# Designing a minibinder for a DUF559 domain-containing protein

Target sequence: MTGTTRKRPRAPSPLEERFARDLRAVRVAVPEREYLFAAPRRWRFDFAWPHARVAVEIEGGVWTEGRHTRGAGFVADTEKYNAAAIAGWRVLRFTEKAVRDGTAIATIEQLLGAPPYNPGII

Starting binder sequence: RRERSEEEEEEREEEDEINYFLIKLRQLIQKMKESGGASREIRRLFRRHLIGLLIAIIRAVYRLLNR

Modelled complex:
């Protein structure tokens, strides 16, 4: 049993926080953040819906310094995404543009089936 | 003093409502860019969400003015 591996707390990027607010606004199911999907490996998803095996990675999660380094990071990413695919995950990777223009949210609404939001005036 | 958590929840709900309409308007703008135009249905949805946004803003201002 042992001590549960917690989501590793880190300062969330502004882009990830925007995506989180957008998910809340459209009232999709609340995701797990920083989800470890392959313990004891330290592979995590920025957002996950484990019940649906849907995950999201926000590319450029480090704000103004959001360039990913090449090399070892690239190799680890391919291994991670292959493992996720084997485990049945549908992993969506979104750019800053897709978050900003709402297409990332639209994709998640399509996959998870967000109910119609009706504030009573439309 | 105990109403702060209720006020914070109401603020969040108002922000989410405004953000909801902004998201929908951005999605419609993206669809118009992808299709090179605005169909009759897209124009109707744009108008409805724009009206929804305006109403959400009025509600937020009304609450702020009545704090």
């Amino acid at each position: 049993m042992t001590g549960t591996t917690r989501k590793r707390p880190r300062a969330p990027s502004p882009l990830e926080e925007r995506f989180a607010r957008d998910l809340r606004a459209v009232r999709v199911a609340v995701p797990e953040r920083e989800y470890l999907f392959a313990a004891p490996r330290r592979w995590r998803f920025d957002f996950a819906w484990p019940h649906a095996r849907v995950a999201v990675e926000i590319e450029g999660g480090v704000w103004t310094e959001g360039r990913h380094t090449r090399g070892a990071g690239f190799v680890a990413d391919t291994e991670k995404y292959n493992a996720a695919a084997i485990a049945g995950w549908r992993v969506l990777r979104f750019t800053e543009k897709a978050v900003r223009d709402g297409t990332a949210i639209a994709t998640i609404e399509q996959l998870l089936g967000a109910p119609p939001y009706n504030p009573g005036i439309i | 003093r105990r109403e702060r958590s209720e006020e914070e929840e109401e603020e969040r709900e108002e922000e989410d409502e405004i953000n909801y309409f902004l998201i929908k308007l951005r999605q419609l703008i993206q669809k118009m860019k992808e299709s090179g135009g605005a169909s009759r249905e897209i124009r109707r949805l744009f108008r409805r969400h724009l009206i929804g946004l305006l109403i959400a803003i009025i509600r937020a201002v009304y609450r702020l003015l009545n704090r």

All structures and binding effects here are computed estimates that still need experimental confirmation.

## 1. E9R+K24R+R26A

All three replacements lie in the binder's first helix. E9 has no lasting target contact, K24 forms a salt bridge with target E109, and R26 sits near the like-charged target R18.

If E9R+K24R+R26A is applied, predicted binding goes up, and this becomes the best design so far. Binder R24 keeps the bridge, A26 rests against target D101, and R9 stays clear. Binder Y20 also gains target P119, while Q27 loses a hydrogen bond to target E109 and Q30 leaves target T103. Relief of the repulsion at position 26 plausibly helps, but no replacement is isolated.

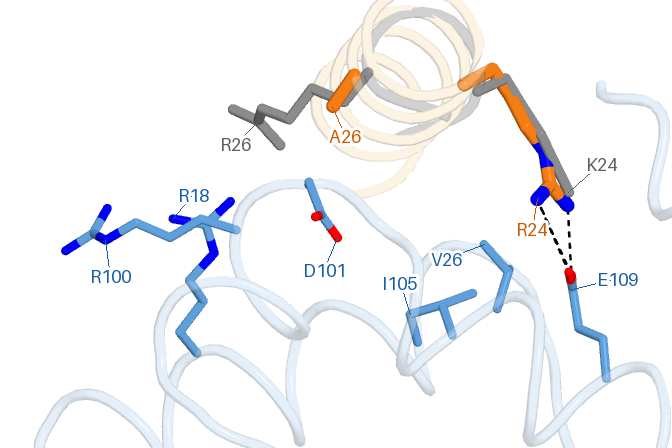
R26A and K24R near target R18, D101 and E109, with old side chains in gray, new ones in orange and target residues in blue. Here and below, any dashes link polar atoms that lie close in one sampled model; only those that persist from model to model count as bonds in the text.

## 2. Q27S+Q30D+I55M

In the first helix, binder Q27 lies against target G102 and hydrogen-bonds to its backbone, while Q30 bonds to target K97 and touches D101. I55, in the second helix, has no stable contact here.

When Q27S+Q30D+I55M is modeled, the complex is strongly destabilized, with no reliable pose. Serine may be too short to reach G102, and aspartate could repel target D101.

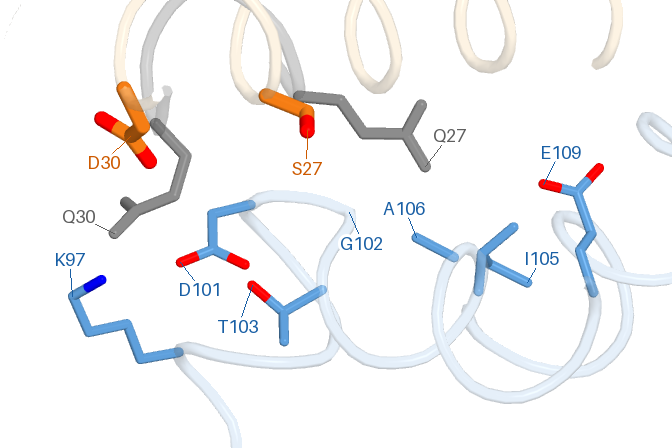
Q27S and Q30D with target K97, D101 and G102.

## 3. R24W+I51F

Binder R24 pairs with target E109, while I51 in the second helix makes no regular target contact.

Once R24W+I51F is introduced, the design is predicted to bind far more weakly, and its placement becomes uncertain. Tryptophan cannot form the salt bridge, a likely cost, though the larger phenylalanine might also disturb the binder's fold.

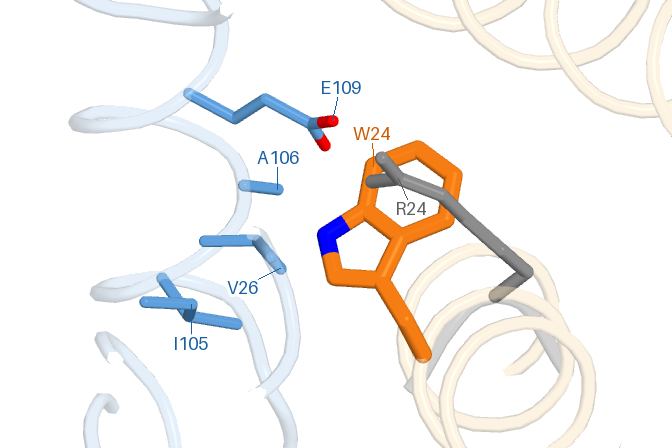
R24W with target V26, I105 and E109.

## 4. R24K+Q27L

Binder R24 supplies the bridge to target E109, and Q27 the hydrogen bond to target G102.

Variant R24K+Q27L shows a large loss in predicted affinity. K24 keeps the bridge. L27 touches target G102, T103 and A106 and makes a backbone-to-backbone hydrogen bond with D101. The binder shifts, and its Y20 loses both target P119 and a hydrogen bond to the Y117 backbone. Leucine's added packing may be a poor trade for glutamine's polar tip, though the lysine could contribute too.

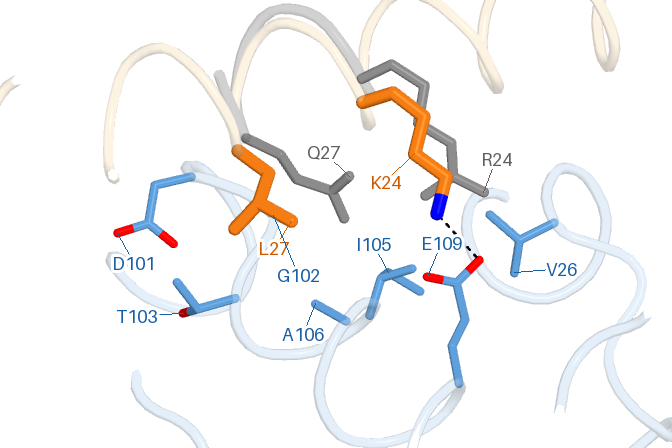
Q27L and R24K with target D101, G102, T103, A106 and E109.

## 5. E3P+R12Q+R59K

Binder R12, in the first helix, leans on target R24 despite their shared charge. E3 in the N-terminal loop and R59 in the second helix have no lasting target contacts.

The predicted binding verdict for E3P+R12Q+R59K is steady, and the replacements are not kept. Q12 still touches target R24, while P3 and K59 stay clear. The repulsion may matter little, perhaps because binder D16 offers a countercharge nearby.

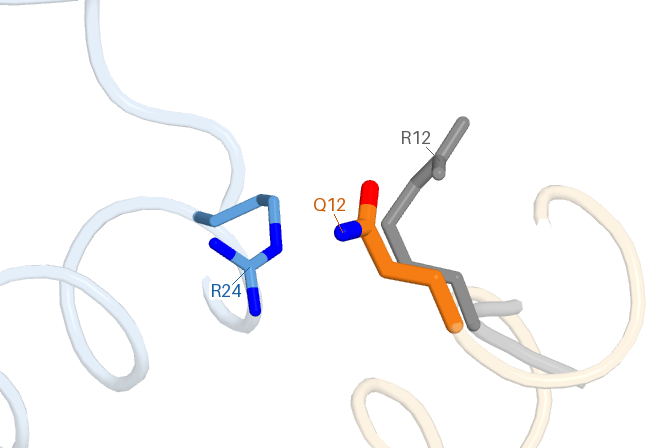
R12Q beside target R24.

## 6. R24G+Q27R+I55L

Binder R24 and Q27 hold target E109 and G102 respectively, while I55 is not consistently engaged.

With R24G+Q27R+I55L applied, predicted binding drops sharply, and no dependable pose emerges. Glycine removes the salt bridge and tends to weaken helices, while arginine may fit poorly against the G102 loop. Either could explain the drop.

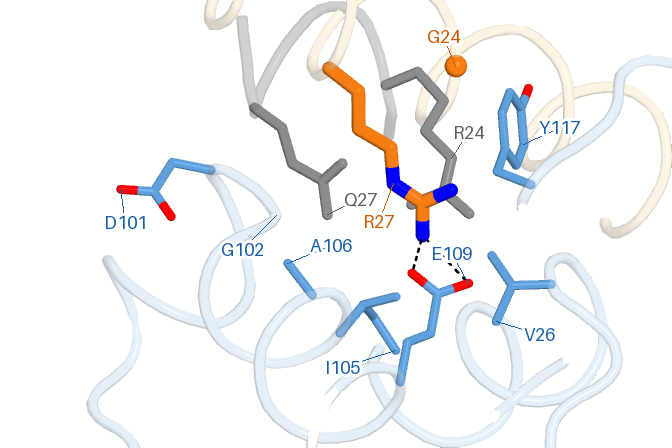
Q27R and R24G with target G102, I105 and E109.

## 7. E17Y+Q27L

Binder E17, in the first helix, touches target P119, and Q27 bonds to the target's G102 backbone.

Modeling E17Y+Q27L gives a much less stable complex. Y17 still meets P119, while L27 touches target G102 and T103 and bonds to D101 through its backbone. Both leucine variants lose the hydrogen bond to G102, which suggests that it matters, although neither changes position 27 alone.

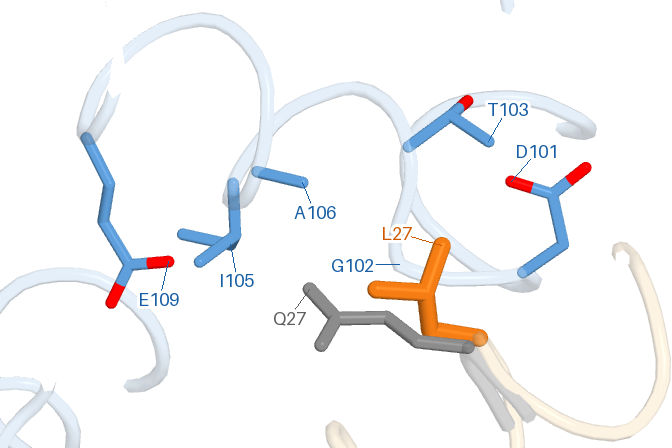
Q27L with target D101, G102 and T103.

## 8. D16W+N19W

In the first helix, binder D16 contacts target R24 and A25, forming a salt bridge with the arginine. N19 hydrogen-bonds to target D22 and touches A25.

Once D16W+N19W is introduced, the design is expected to be a much weaker binder, and it has no trustworthy pose. Two large rings probably crowd this charged target helix while removing the polar interactions that suit it.

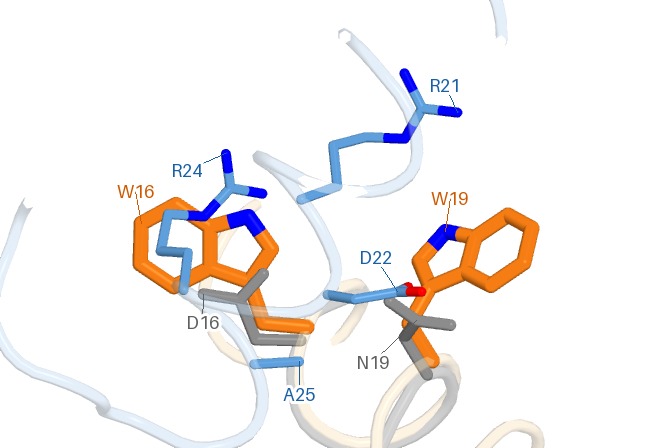
D16W and N19W, overlaid on the earlier design's pose, with target D22, R24 and A25.

## 9. R4L+N19R

Binder R4 lies in the N-terminal loop without a regular target contact. N19 touches target A25 and bonds to D22.

Variant R4L+N19R shows a gain in predicted affinity and becomes the best design so far. R19 forms a salt bridge with target D22 and lies along R21, D22 and A25. These contacts apparently outweigh its nearness to the positive target R18 and R21. L4 stays off the target, making R19 the likelier cause, though it is not tested alone.

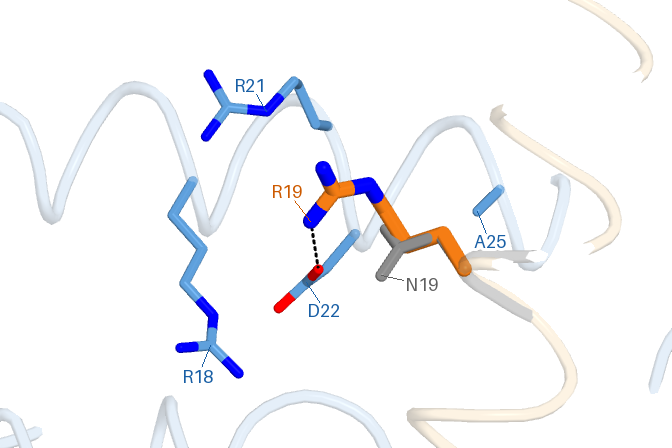
N19R with target R18, R21, D22 and A25.

## 10. R12Q+R59K

Binder R12 still rests on target R24, and R59 grazes target I121.

For R12Q+R59K, the computed binding verdict is essentially unchanged, so the best design so far stands. Q12 keeps the packing, K59 has no lasting contact, and binder Q30 gains a hydrogen bond to target K97. As in trial 5, the charge at position 12 seems unimportant.

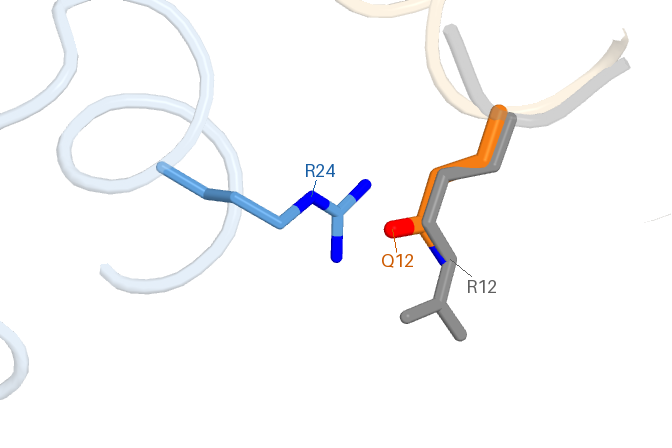
R12Q next to target R24.

## 11. R19K+Q30Y

Binder R19 bridges to target D22 and lies along R21 and A25, while Q30 touches target D101.

If R19K+Q30Y is applied, predicted binding falls steeply, and the binder cannot be placed reliably. Lysine keeps the charge but lacks arginine's flat, hydrogen-bonding head, and tyrosine may be too bulky beside D101. Their effects cannot be separated.

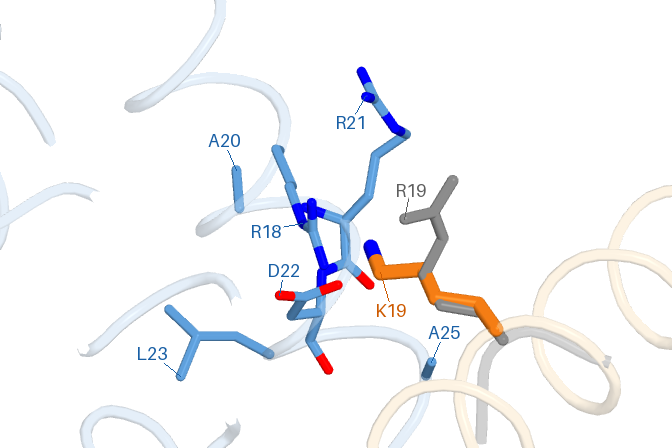
R19K, overlaid on the earlier design's pose, with target R21, D22 and A25.

## 12. R24K+A26Y+H49V

Binder R24 pairs with target E109, and A26 touches target D101. H49 in the second helix has no stable target contact.

When R24K+A26Y+H49V is modeled, the complex is greatly destabilized. K24 and Y26 keep the same partners, V49 stays clear, and binder R19 moves away from target R18. Binder Y20 gains target A25 but loses P119 and its bond to the Y117 backbone. Trial 4 shares both the lysine and these Y20 losses, hinting that arginine at binder position 24 helps seat Y20, though the bulky Y26 may also interfere.

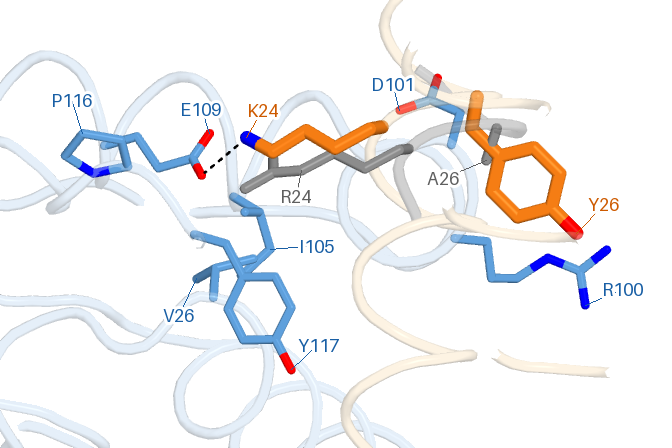
R24K and A26Y with target D101, E109 and Y117.

## 13. R19S+Q30G

Binder R19 holds target D22 by a salt bridge, and Q30 rests against target D101.

With R19S+Q30G introduced, the design becomes a far weaker binder in the prediction. S19 only brushes target R21 and A25, and G30 makes no lasting contact. The pose moves, and binder Y20 leaves target Y117 and P119. Shortening two separate contact points probably lets the helix slip.

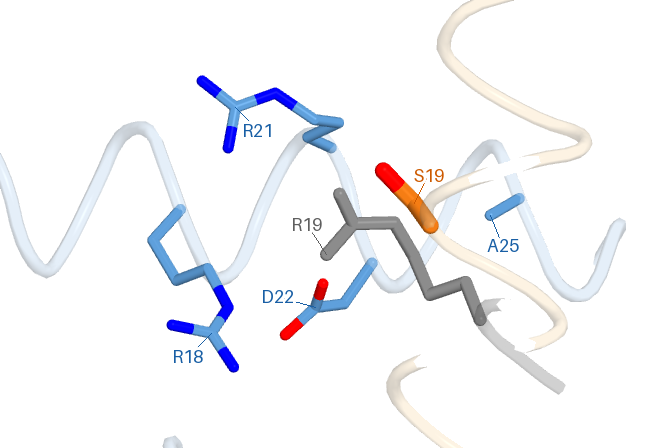
R19S with target R21, D22 and A25.

## 14. R12K+D16E+R59Q

Binder R12 and D16 both meet target R24, with D16 forming a salt bridge and also touching A25. Binder R59 skims target I121.

Variant R12K+D16E+R59Q shows a large loss in computed affinity. E16 keeps the bridge but not the packing, and K12 and Q59 lose contact. The binder shifts: its Y20 and F21 leave target P119, and Y20 loses its bond to the target's Y117 backbone. The longer glutamate may keep its bridge only by displacing the helix, although it is not isolated.

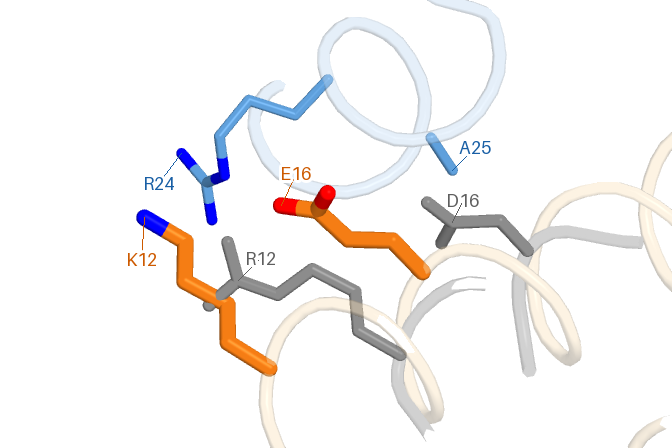
D16E and R12K with target R24 and A25.

## 15. E3P+R19L

Binder E3 is not engaged with the target, while R19 contacts target R21, D22 and A25.

The predicted binding verdict for E3P+R19L is worse. L19 still touches R21 and A25 but loses D22, and P3 makes no contact. Since E3P is part of a neutral variant in trial 5, the missing salt bridge is the likely cause.

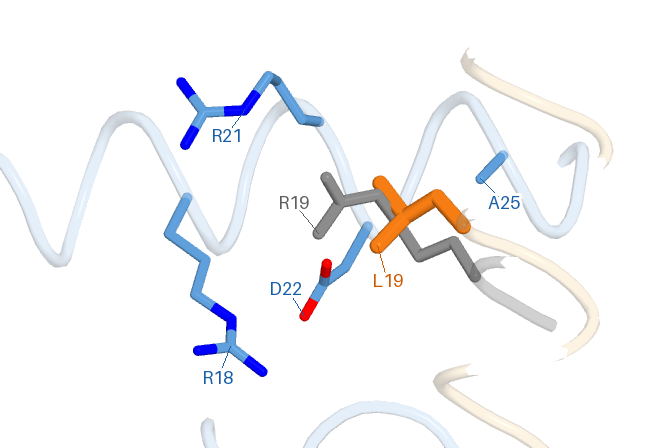
R19L with target R21, D22 and A25.

## 16. R12I+R19S

Binder R12 leans on target R24, and R19 pairs with target D22.

If R12I+R19S is applied, predicted binding goes down sharply. I12 keeps its contact, but S19 merely grazes target A25. Binder Y20 and F21 lose target P119, and Y20 trades its bond to the Y117 backbone for contact with A25. Binder H49 now touches and hydrogen-bonds to target Y117, evidently without compensating. Serine, shared with trial 13, is the main suspect because it offers neither charge nor much packing.

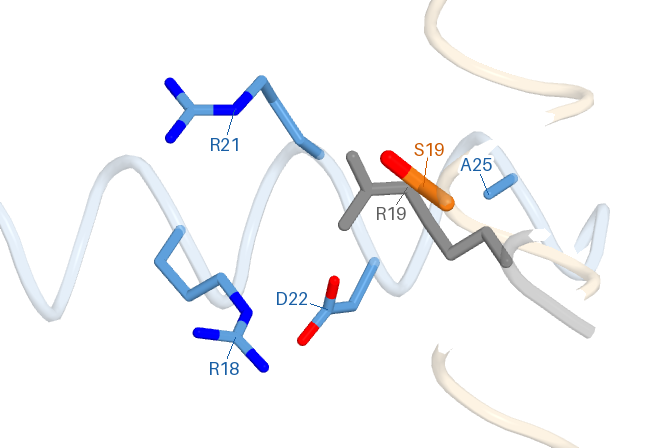
R19S with target R18, R21, D22 and A25.

## 17. Y20Q+I23T+A56G

In the first helix, binder Y20 nestles against target V26, Y117 and P119 and bonds to the Y117 backbone. I23 contacts target D22, V26 and I105. A56, in the second helix, has no regular target contact.

Modeling Y20Q+I23T+A56G destabilizes the complex severely and leaves its arrangement uncertain. Smaller, more polar side chains probably cover this hydrophobic patch poorly, and glycine may loosen the second helix.

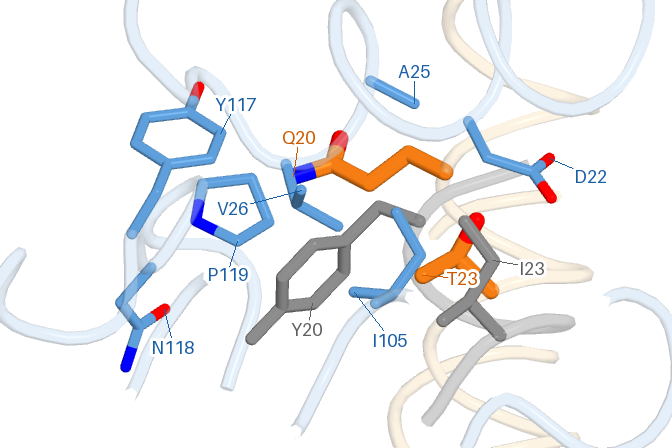
Y20Q and I23T, overlaid on the earlier design's pose, with target V26, I105, Y117 and P119.

## 18. E17V+R19L+Y20F

Binder E17 touches target I121, R19 bridges to target D22, and Y20 bonds to the target's Y117 backbone.

Once E17V+R19L+Y20F is introduced, predicted binding is far weaker, with no credible pose. The drop exceeds that of trial 15, which also carries R19L. Phenylalanine's lack of a hydroxyl may remove the bond to Y117, though valine, a poor helix former, could add to the cost.

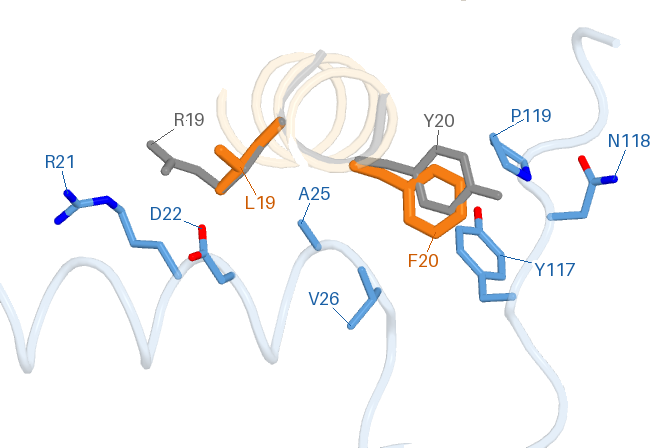
Y20F and R19L, overlaid on the earlier design's pose, with target D22, V26, Y117 and P119.

## What the target wants from a binder

The best design overall comes from trial 9 and carries R4L+E9R+N19R+K24R+R26A. It has a confidently modeled interface and is predicted to bind better than the start.

Final binder sequence: RRELSEEEREEREEEDEIRYFLIRLAQLIQKMKESGGASREIRRLFRRHLIGLLIAIIRAVYRLLNR

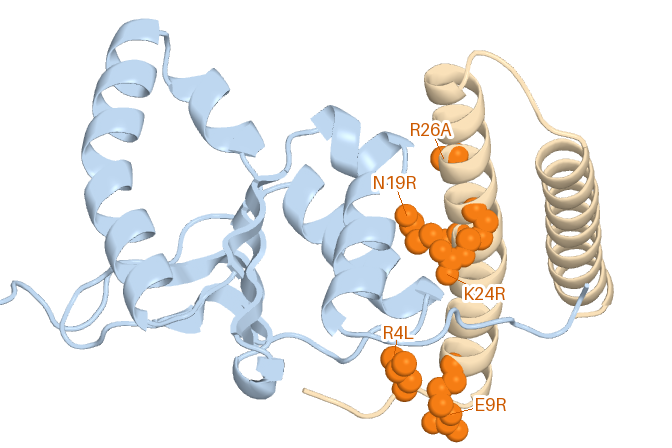
The final complex, with the target in pale blue, the binder in pale orange and side chains that differ from the start as orange spheres.

The predictions favor an interface carried by the binder's first helix. At its center, binder Y20 and I23 cover the hydrophobic patch around target V26, I105 and Y117, with Y20 also bonding to the Y117 backbone. Binder F21 covers target P119 and I121, supported at I121 by E17 and I55.

Around that center, the favored charges are a short acid at binder 16 for target R24, and arginines at binder 19 and 24 for target D22 and E109. Glutamines at binder 27 and 30 and a small alanine at 26 suit the target's D101–G102 turn. Binder positions 3, 12 and 59 tolerate the replacements of trial 5.

The predictions argue against bulky aromatics at the polar sites, shortened contact side chains, and changes that pull Y20 away from target Y117 and P119. Even variants with charge-preserving swaps at binder 16, 19 or 24 fare poorly, so shape appears to matter alongside charge. Because every trial combines replacements, these preferences for single positions remain inferences.